# Reading a nanobody interface, swap by swap

A histidine sits on a strand of the target, a trafficking protein particle complex subunit from Trypanosomatidae, offering both its ring and its backbone for hydrogen bonding. Nearby, a helix presents a hydrophobic face. All structures and binding outcomes here come from computation, not from measurement.

Target sequence: MTLYSIYVFNRYGDTIYTKQWKRTSAVQHGEDGLVAGFVYTLQHISSQLSSTQAGGLRAVHTPLYKVHYLETMTGYRVALFTDKAMSTALVQVALTELLKDVFIRTVTKNPSYRHEKGMLITGTEFEEAMEALFRQKKLLT

Starting nanobody: QLQLVESGGGLVQAGGSMRLSCAASRNIFNYVMGWHRQAPGKQRELVAKIYFGFTSYADSVKGRFTISRDNTKNTVYLQMNSLKVEDTAVYYCAALDPETFELYWGQGTQVTVSS

Residues are numbered sequentially along each chain, without an antibody numbering scheme. The binder's CDR3 and the following framework residue, W105, pair backbone to backbone with target R58, A59 and the histidine, H61. Binder V32, H36, R44, L46 and K49 meet the target helix at I45, Q48 and L49. Each design is compared with the baseline, the best design so far.

## Design 1: F101Q

In CDR3, binder F101 lies against target A54, G55 and G56 and shares a backbone hydrogen bond with R58. Swapping it for glutamine is predicted to stabilize the complex, and Q101 enters the baseline. It keeps the backbone bond and touches target G56 and L57. A flexible polar side chain may suit the exposed backbone of this glycine-rich loop better than a ring.

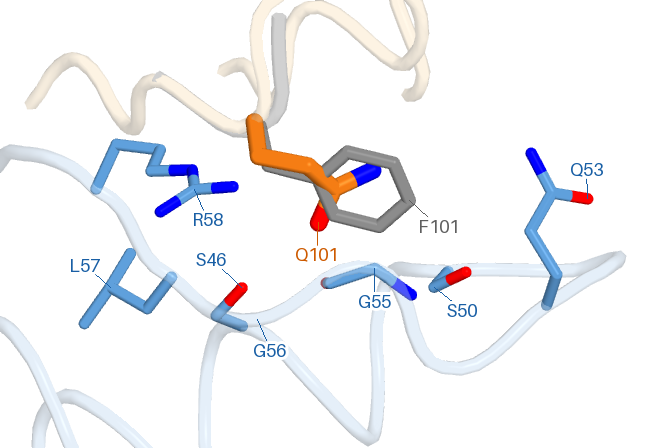
F101Q beside target G55, G56, L57 and R58, with the old side chain gray, the new one orange and target residues blue. In every panel, a dashed line is a polar contact in that particular model; the text follows the consensus of the predictions, so the two can differ.

## Design 2: K49R + Y104D

Binder K49, in CDR2, hydrogen-bonds to the backbone of target Q48 and touches L49, while Y104, in CDR3, rests on target H61. Predicted affinity decreases sharply, and the baseline stands. The binder cannot be placed reliably, and either the larger cation or the loss of the ring could be responsible.

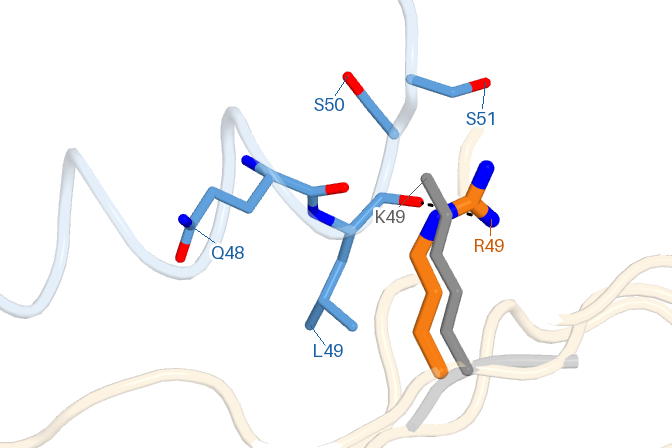
K49R near target Q48, L49, S50 and S51.

## Design 3: E102Q

Binder E102, in CDR3, hydrogen-bonds to target H61 and contacts A59 and T88. The glutamine variant comes out far behind in the prediction and is dropped. It has no dependable binding geometry. Since glutamine nearly preserves the shape, the charge or hydrogen-bond accepting ability of the carboxylate probably matters.

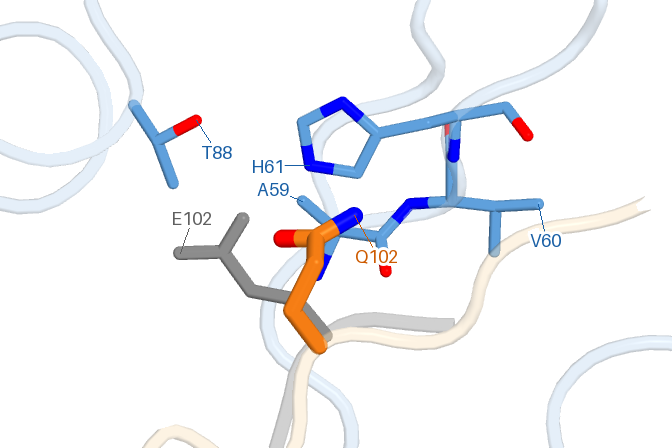
E102Q laid onto the earlier design's pose, near target A59, H61 and T88.

## Design 4: L103V

Binder L103, also in CDR3, nestles against target I45 and V60 while its backbone pairs with A59 and H61. Predicted affinity is essentially unchanged, so leucine stays. Valine retains the pairing and the V60 contact, trading target I45 for L57. A smaller aliphatic group seems adequate for this hydrophobic patch.

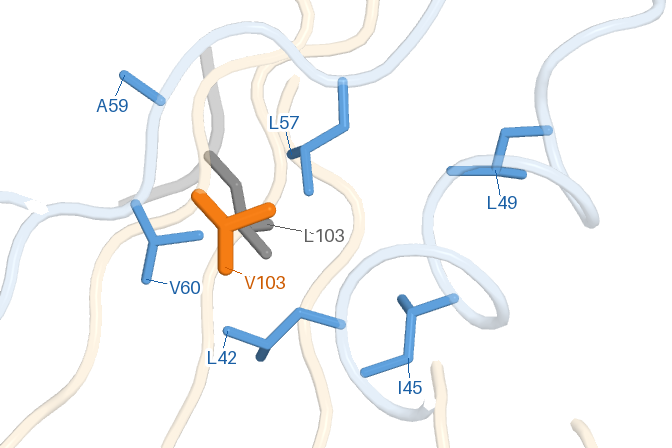
L103V among target I45, L57, A59 and V60.

## Design 5: V32F + L103W

Binder V32, in CDR1, touches target L49, and binder L103 sits against target I45 and V60. With aromatic residues at both, the modelled interface deteriorates badly, and neither is kept. No trustworthy arrangement emerges. Tryptophan may crowd the space between helix and strand, though the paired swaps leave the cause open.

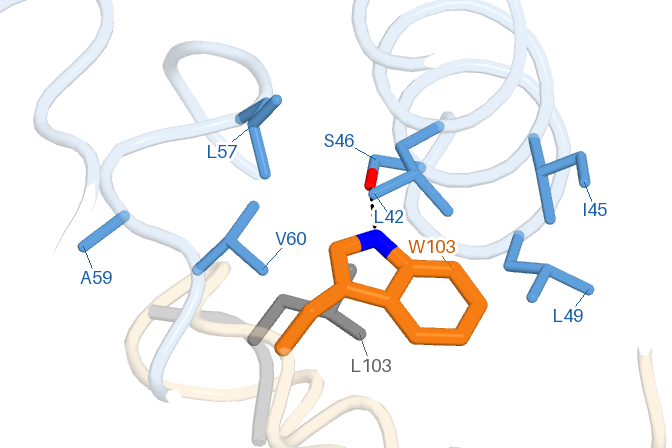
L103W surrounded by target L42, I45, L49 and V60.

## Design 6: E102P

Proline replaces the binder glutamate that bonds to target H61 and touches A59 and T88. The swap is predicted to destabilize the complex severely, so E102 remains. Its contacts cannot be assigned with confidence. Proline removes the carboxylate and may also distort the stretch of CDR3 that pairs with the target.

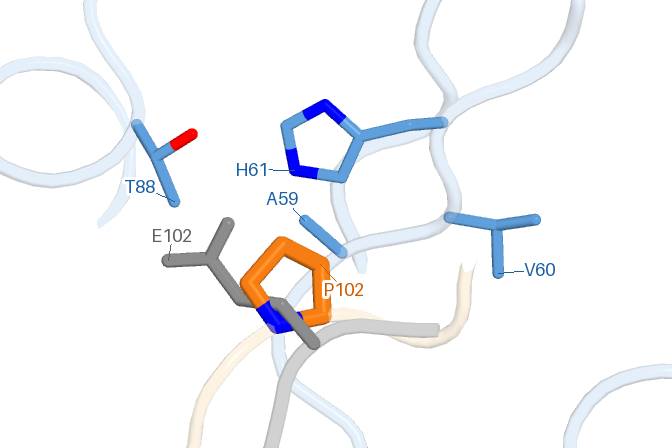
E102P superimposed on the earlier design's pose, beside target A59, V60, H61 and T88.

## Design 7: Q101F + L103Q

Binder Q101 contacts target G56, L57 and the R58 backbone, while the L103 side chain meets target I45 and V60. This pair is expected to reduce affinity greatly and is discarded. The prediction settles on no clear placement. Q101F undoes an earlier gain, but the design differs from the start only by L103Q, suggesting that a polar amide suits the hydrophobic patch poorly.

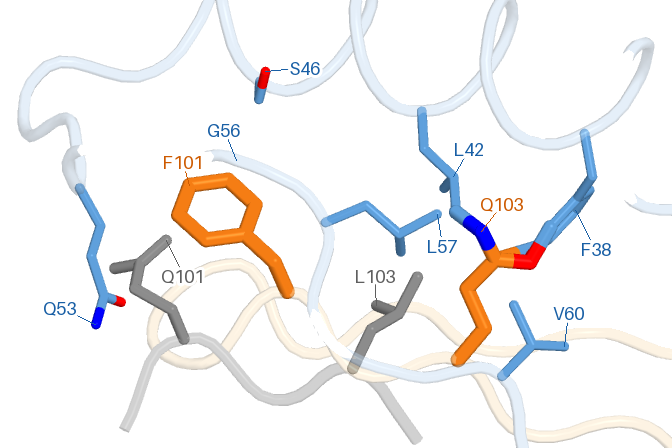
Q101F + L103Q with target L42, G56, L57 and V60.

## Design 8: F54K

Binder F54, in CDR2, has no persistent contact with the target. With lysine there, predicted affinity increases, and the swap is carried forward. K54 makes no lasting contact either, although binder K49 gains a hydrogen bond to target S51. The effect may be indirect, and the contacts do not establish its cause.

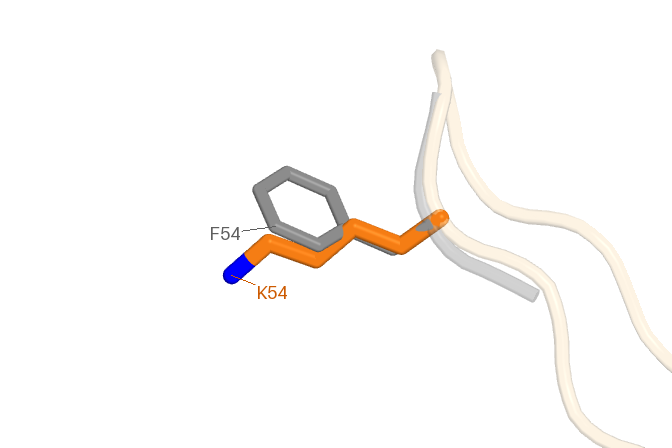
F54K, with no target residue near enough to draw.

## Design 9: Y104E

The ring of binder Y104 leans on target H61. The modelled interface deteriorates with glutamate, so tyrosine is retained. E104 still touches H61, which suggests that the kind of contact matters: an aromatic ring offers the histidine a broad surface that glutamate lacks.

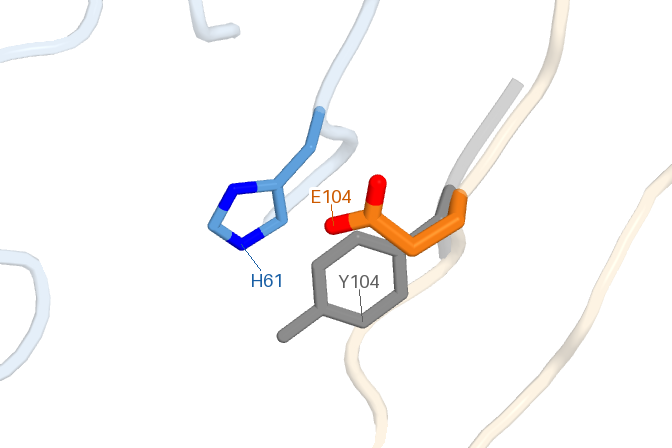
Y104E next to target H61.

## Design 10: E102L

In the current baseline, binder E102 bonds to target H61 and touches T88. Leucine comes out behind in the prediction and is set aside. It contacts target A59 but cannot form the side-chain hydrogen bond, again pointing to the carboxylate. The contacts do not explain why it costs less than glutamine did.

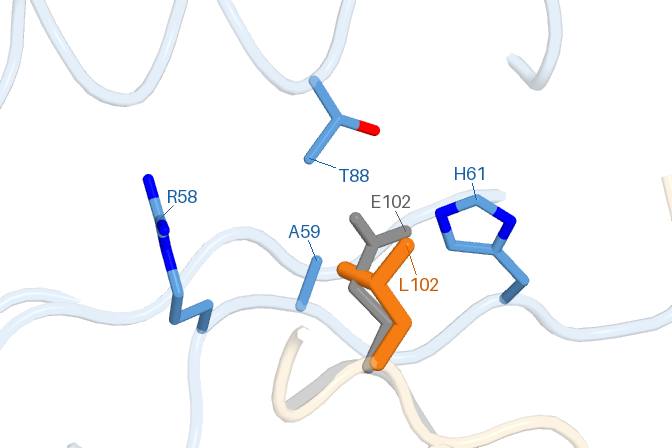
E102L near target R58, A59, H61 and T88.

## Design 11: V32G + L96F

Binder V32 touches target L49, while L96, in CDR3, meets target L49 and S50. The design finishes about level in the prediction, leaving the baseline in place. F96 additionally reaches target S46, and G32 only grazes L49. Binder Y51 gains contact with target S51, but binder K49 loses its hold on L49 and S51. Gains and losses may cancel.

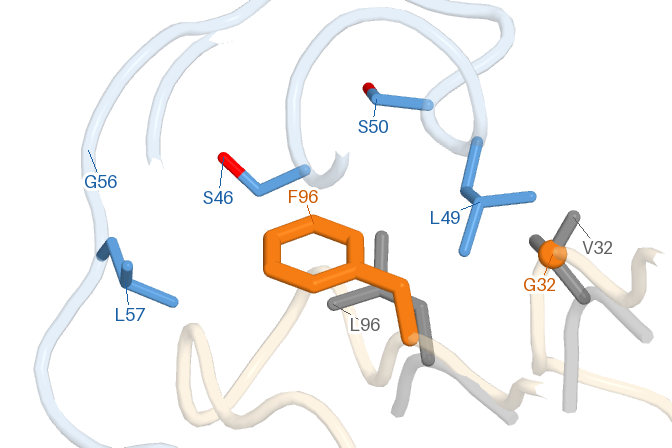
V32G + L96F around target S46, L49 and S50.

## Design 12: F52R + L96F

Binder F52, in CDR2, lacks a consistent target partner, whereas L96 lies against target L49 and S50. Together the swaps are expected to enhance affinity, and both join the baseline. R52 finds no regular partner, and F96 keeps the leucine's neighbours. Binder E102 picks up target A59, while binder K49 loses its bond to target S51. Fuller packing at 96 or altered surface charge could help, but neither swap is tested alone.

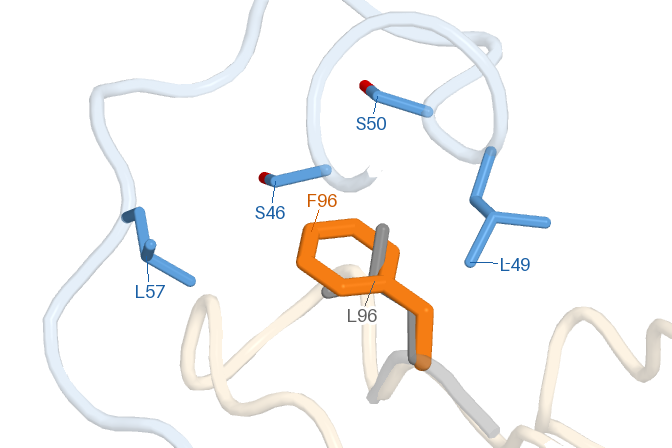
L96F beside target S46, L49, S50 and L57.

## Design 13: K49W + Y104M

Binder K49 bonds to the target Q48 backbone and touches L49, and binder Y104 covers target H61. Predicted affinity decreases steeply, and the pair is rejected. W49 contacts target I45 and Q48 without the hydrogen bond, while M104 still meets H61. The binder shifts, with its H36 leaving target I45 and L49 for T41. The bulky indole may displace it along the helix, though methionine could share the blame.

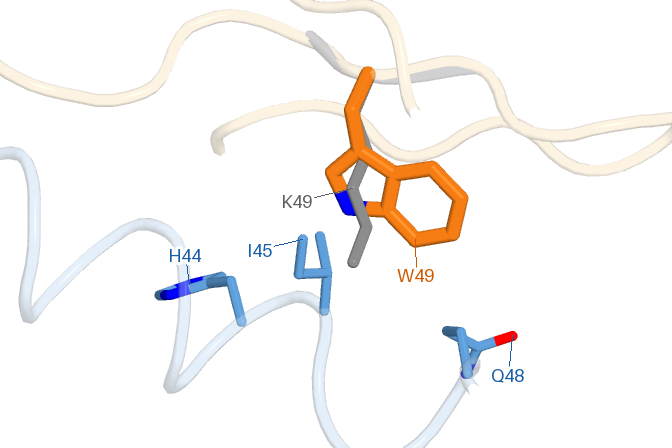
K49W near target H44, I45 and Q48, with the old binder laid onto the new pose.

## Design 14: L103D

Binder L103 touches target V60 and pairs with the backbone of A59 and H61. Aspartate is predicted to destabilize the complex strongly, so leucine stays. No credible docked structure results. The likely cost is stripping water from a charged group to bury it among hydrophobic side chains.

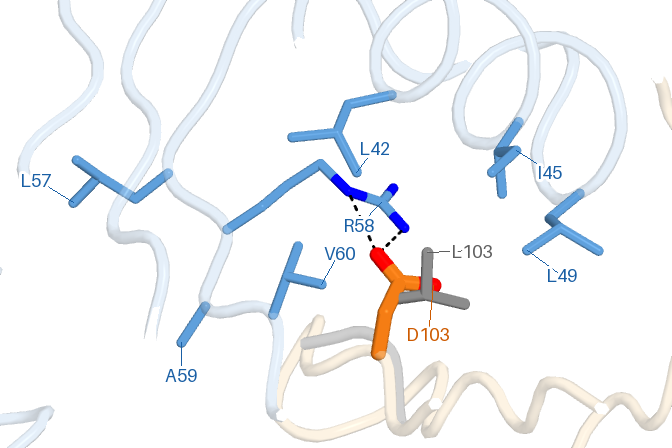
L103D among target I45, L49, L57 and V60.

## Design 15: V32Y

Tyrosine replaces the binder valine beside target L49. The modelled interface is about as good as before, and the baseline holds. Y32 touches target L49 and S50, and hydrogen bonds appear from binder K49 to target S51 and from binder Q101 to the target G56 backbone. There seems to be room for a ring, but extra contacts need not bring a benefit.

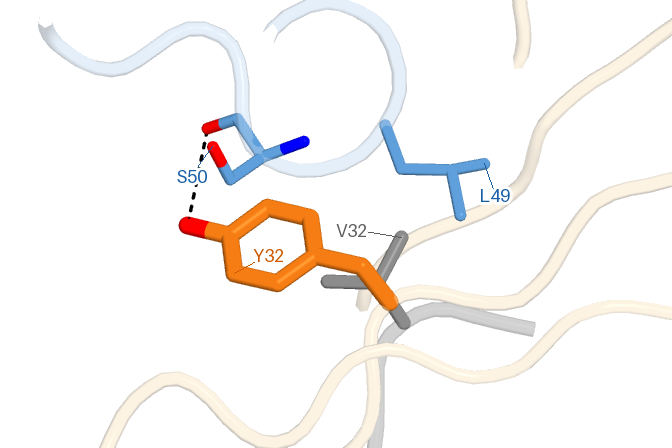
V32Y alongside target L49 and S50.

## Design 16: V32G

This swap removes the binder V32 side chain, which rests on target L49. The design comes out ahead in the prediction and becomes the baseline. G32 scarcely reaches L49, and binder K49 also loses contact with it, so the contacts do not explain the gain. Glycine may let CDR1 relax. The same swap accompanied no gain in design 11, so its value may depend on the surrounding sequence.

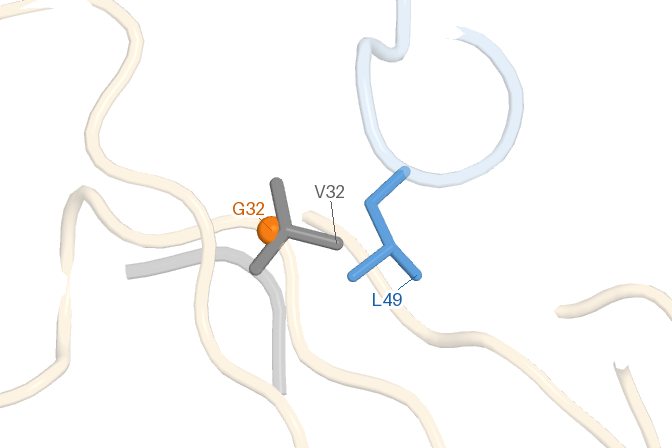
V32G beside target L49.

## Design 17: L103Y

Binder L103 fits against target I45 and V60, with its backbone bonded to A59 and H61. Tyrosine is expected to reduce affinity and is not adopted. It preserves those contacts and adds target L49, but binder H36 loses L49 and binder W105 loses target I45. The larger ring probably fits at its neighbours' expense.

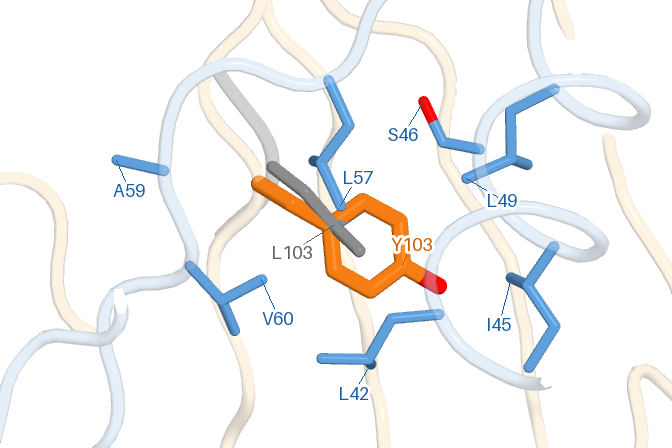
L103Y among target I45, L49, A59 and V60.

## The final design

Design 16 is the best overall, carrying V32G + F52R + F54K + L96F + F101Q. It comes out far ahead of the start in the prediction, and its interface is modelled with confidence.

Final sequence: QLQLVESGGGLVQAGGSMRLSCAASRNIFNYGMGWHRQAPGKQRELVAKIYRGKTSYADSVKGRFTISRDNTKNTVYLQMNSLKVEDTAVYYCAAFDPETQELYWGQGTQVTVSS

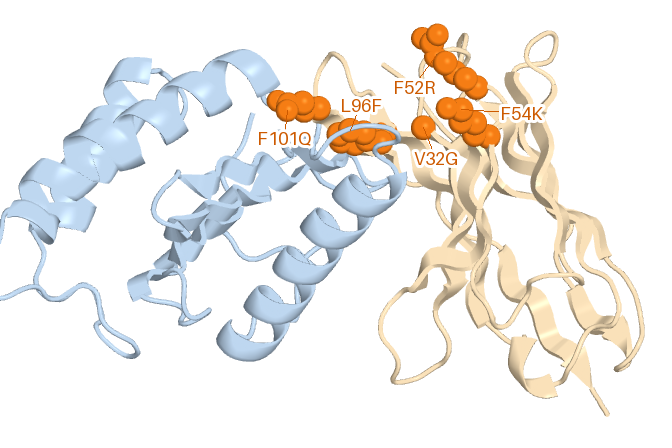
The whole final complex, with the target pale blue, the binder pale orange and side chains that differ from the start as orange spheres.

## What this target wants from a binder

The predictions favor a CDR3 that pairs with the target backbone at R58, A59 and H61. Around target H61, they prefer glutamate at binder position 102 for hydrogen bonding and tyrosine at 104 for packing. Binder position 103 needs a modest aliphatic side chain, leucine or valine, against target V60, and glutamine suits 101 better than phenylalanine does.

Along the target helix, the favored design keeps binder H36 and W105 against target I45, binder K49 bonded to the target Q48 backbone, and binder F96 over target S46, L49 and S50. It also has glycine at 32 and basic residues at 52 and 54, although these make little direct contact and R52 shows a gain only together with F96.

The predictions argue against removing the carboxylate at 102, placing an acid at 104, or putting a polar, charged or bulky aromatic side chain at 103. Larger replacements for binder K49 also look risky, though that evidence comes only from paired swaps.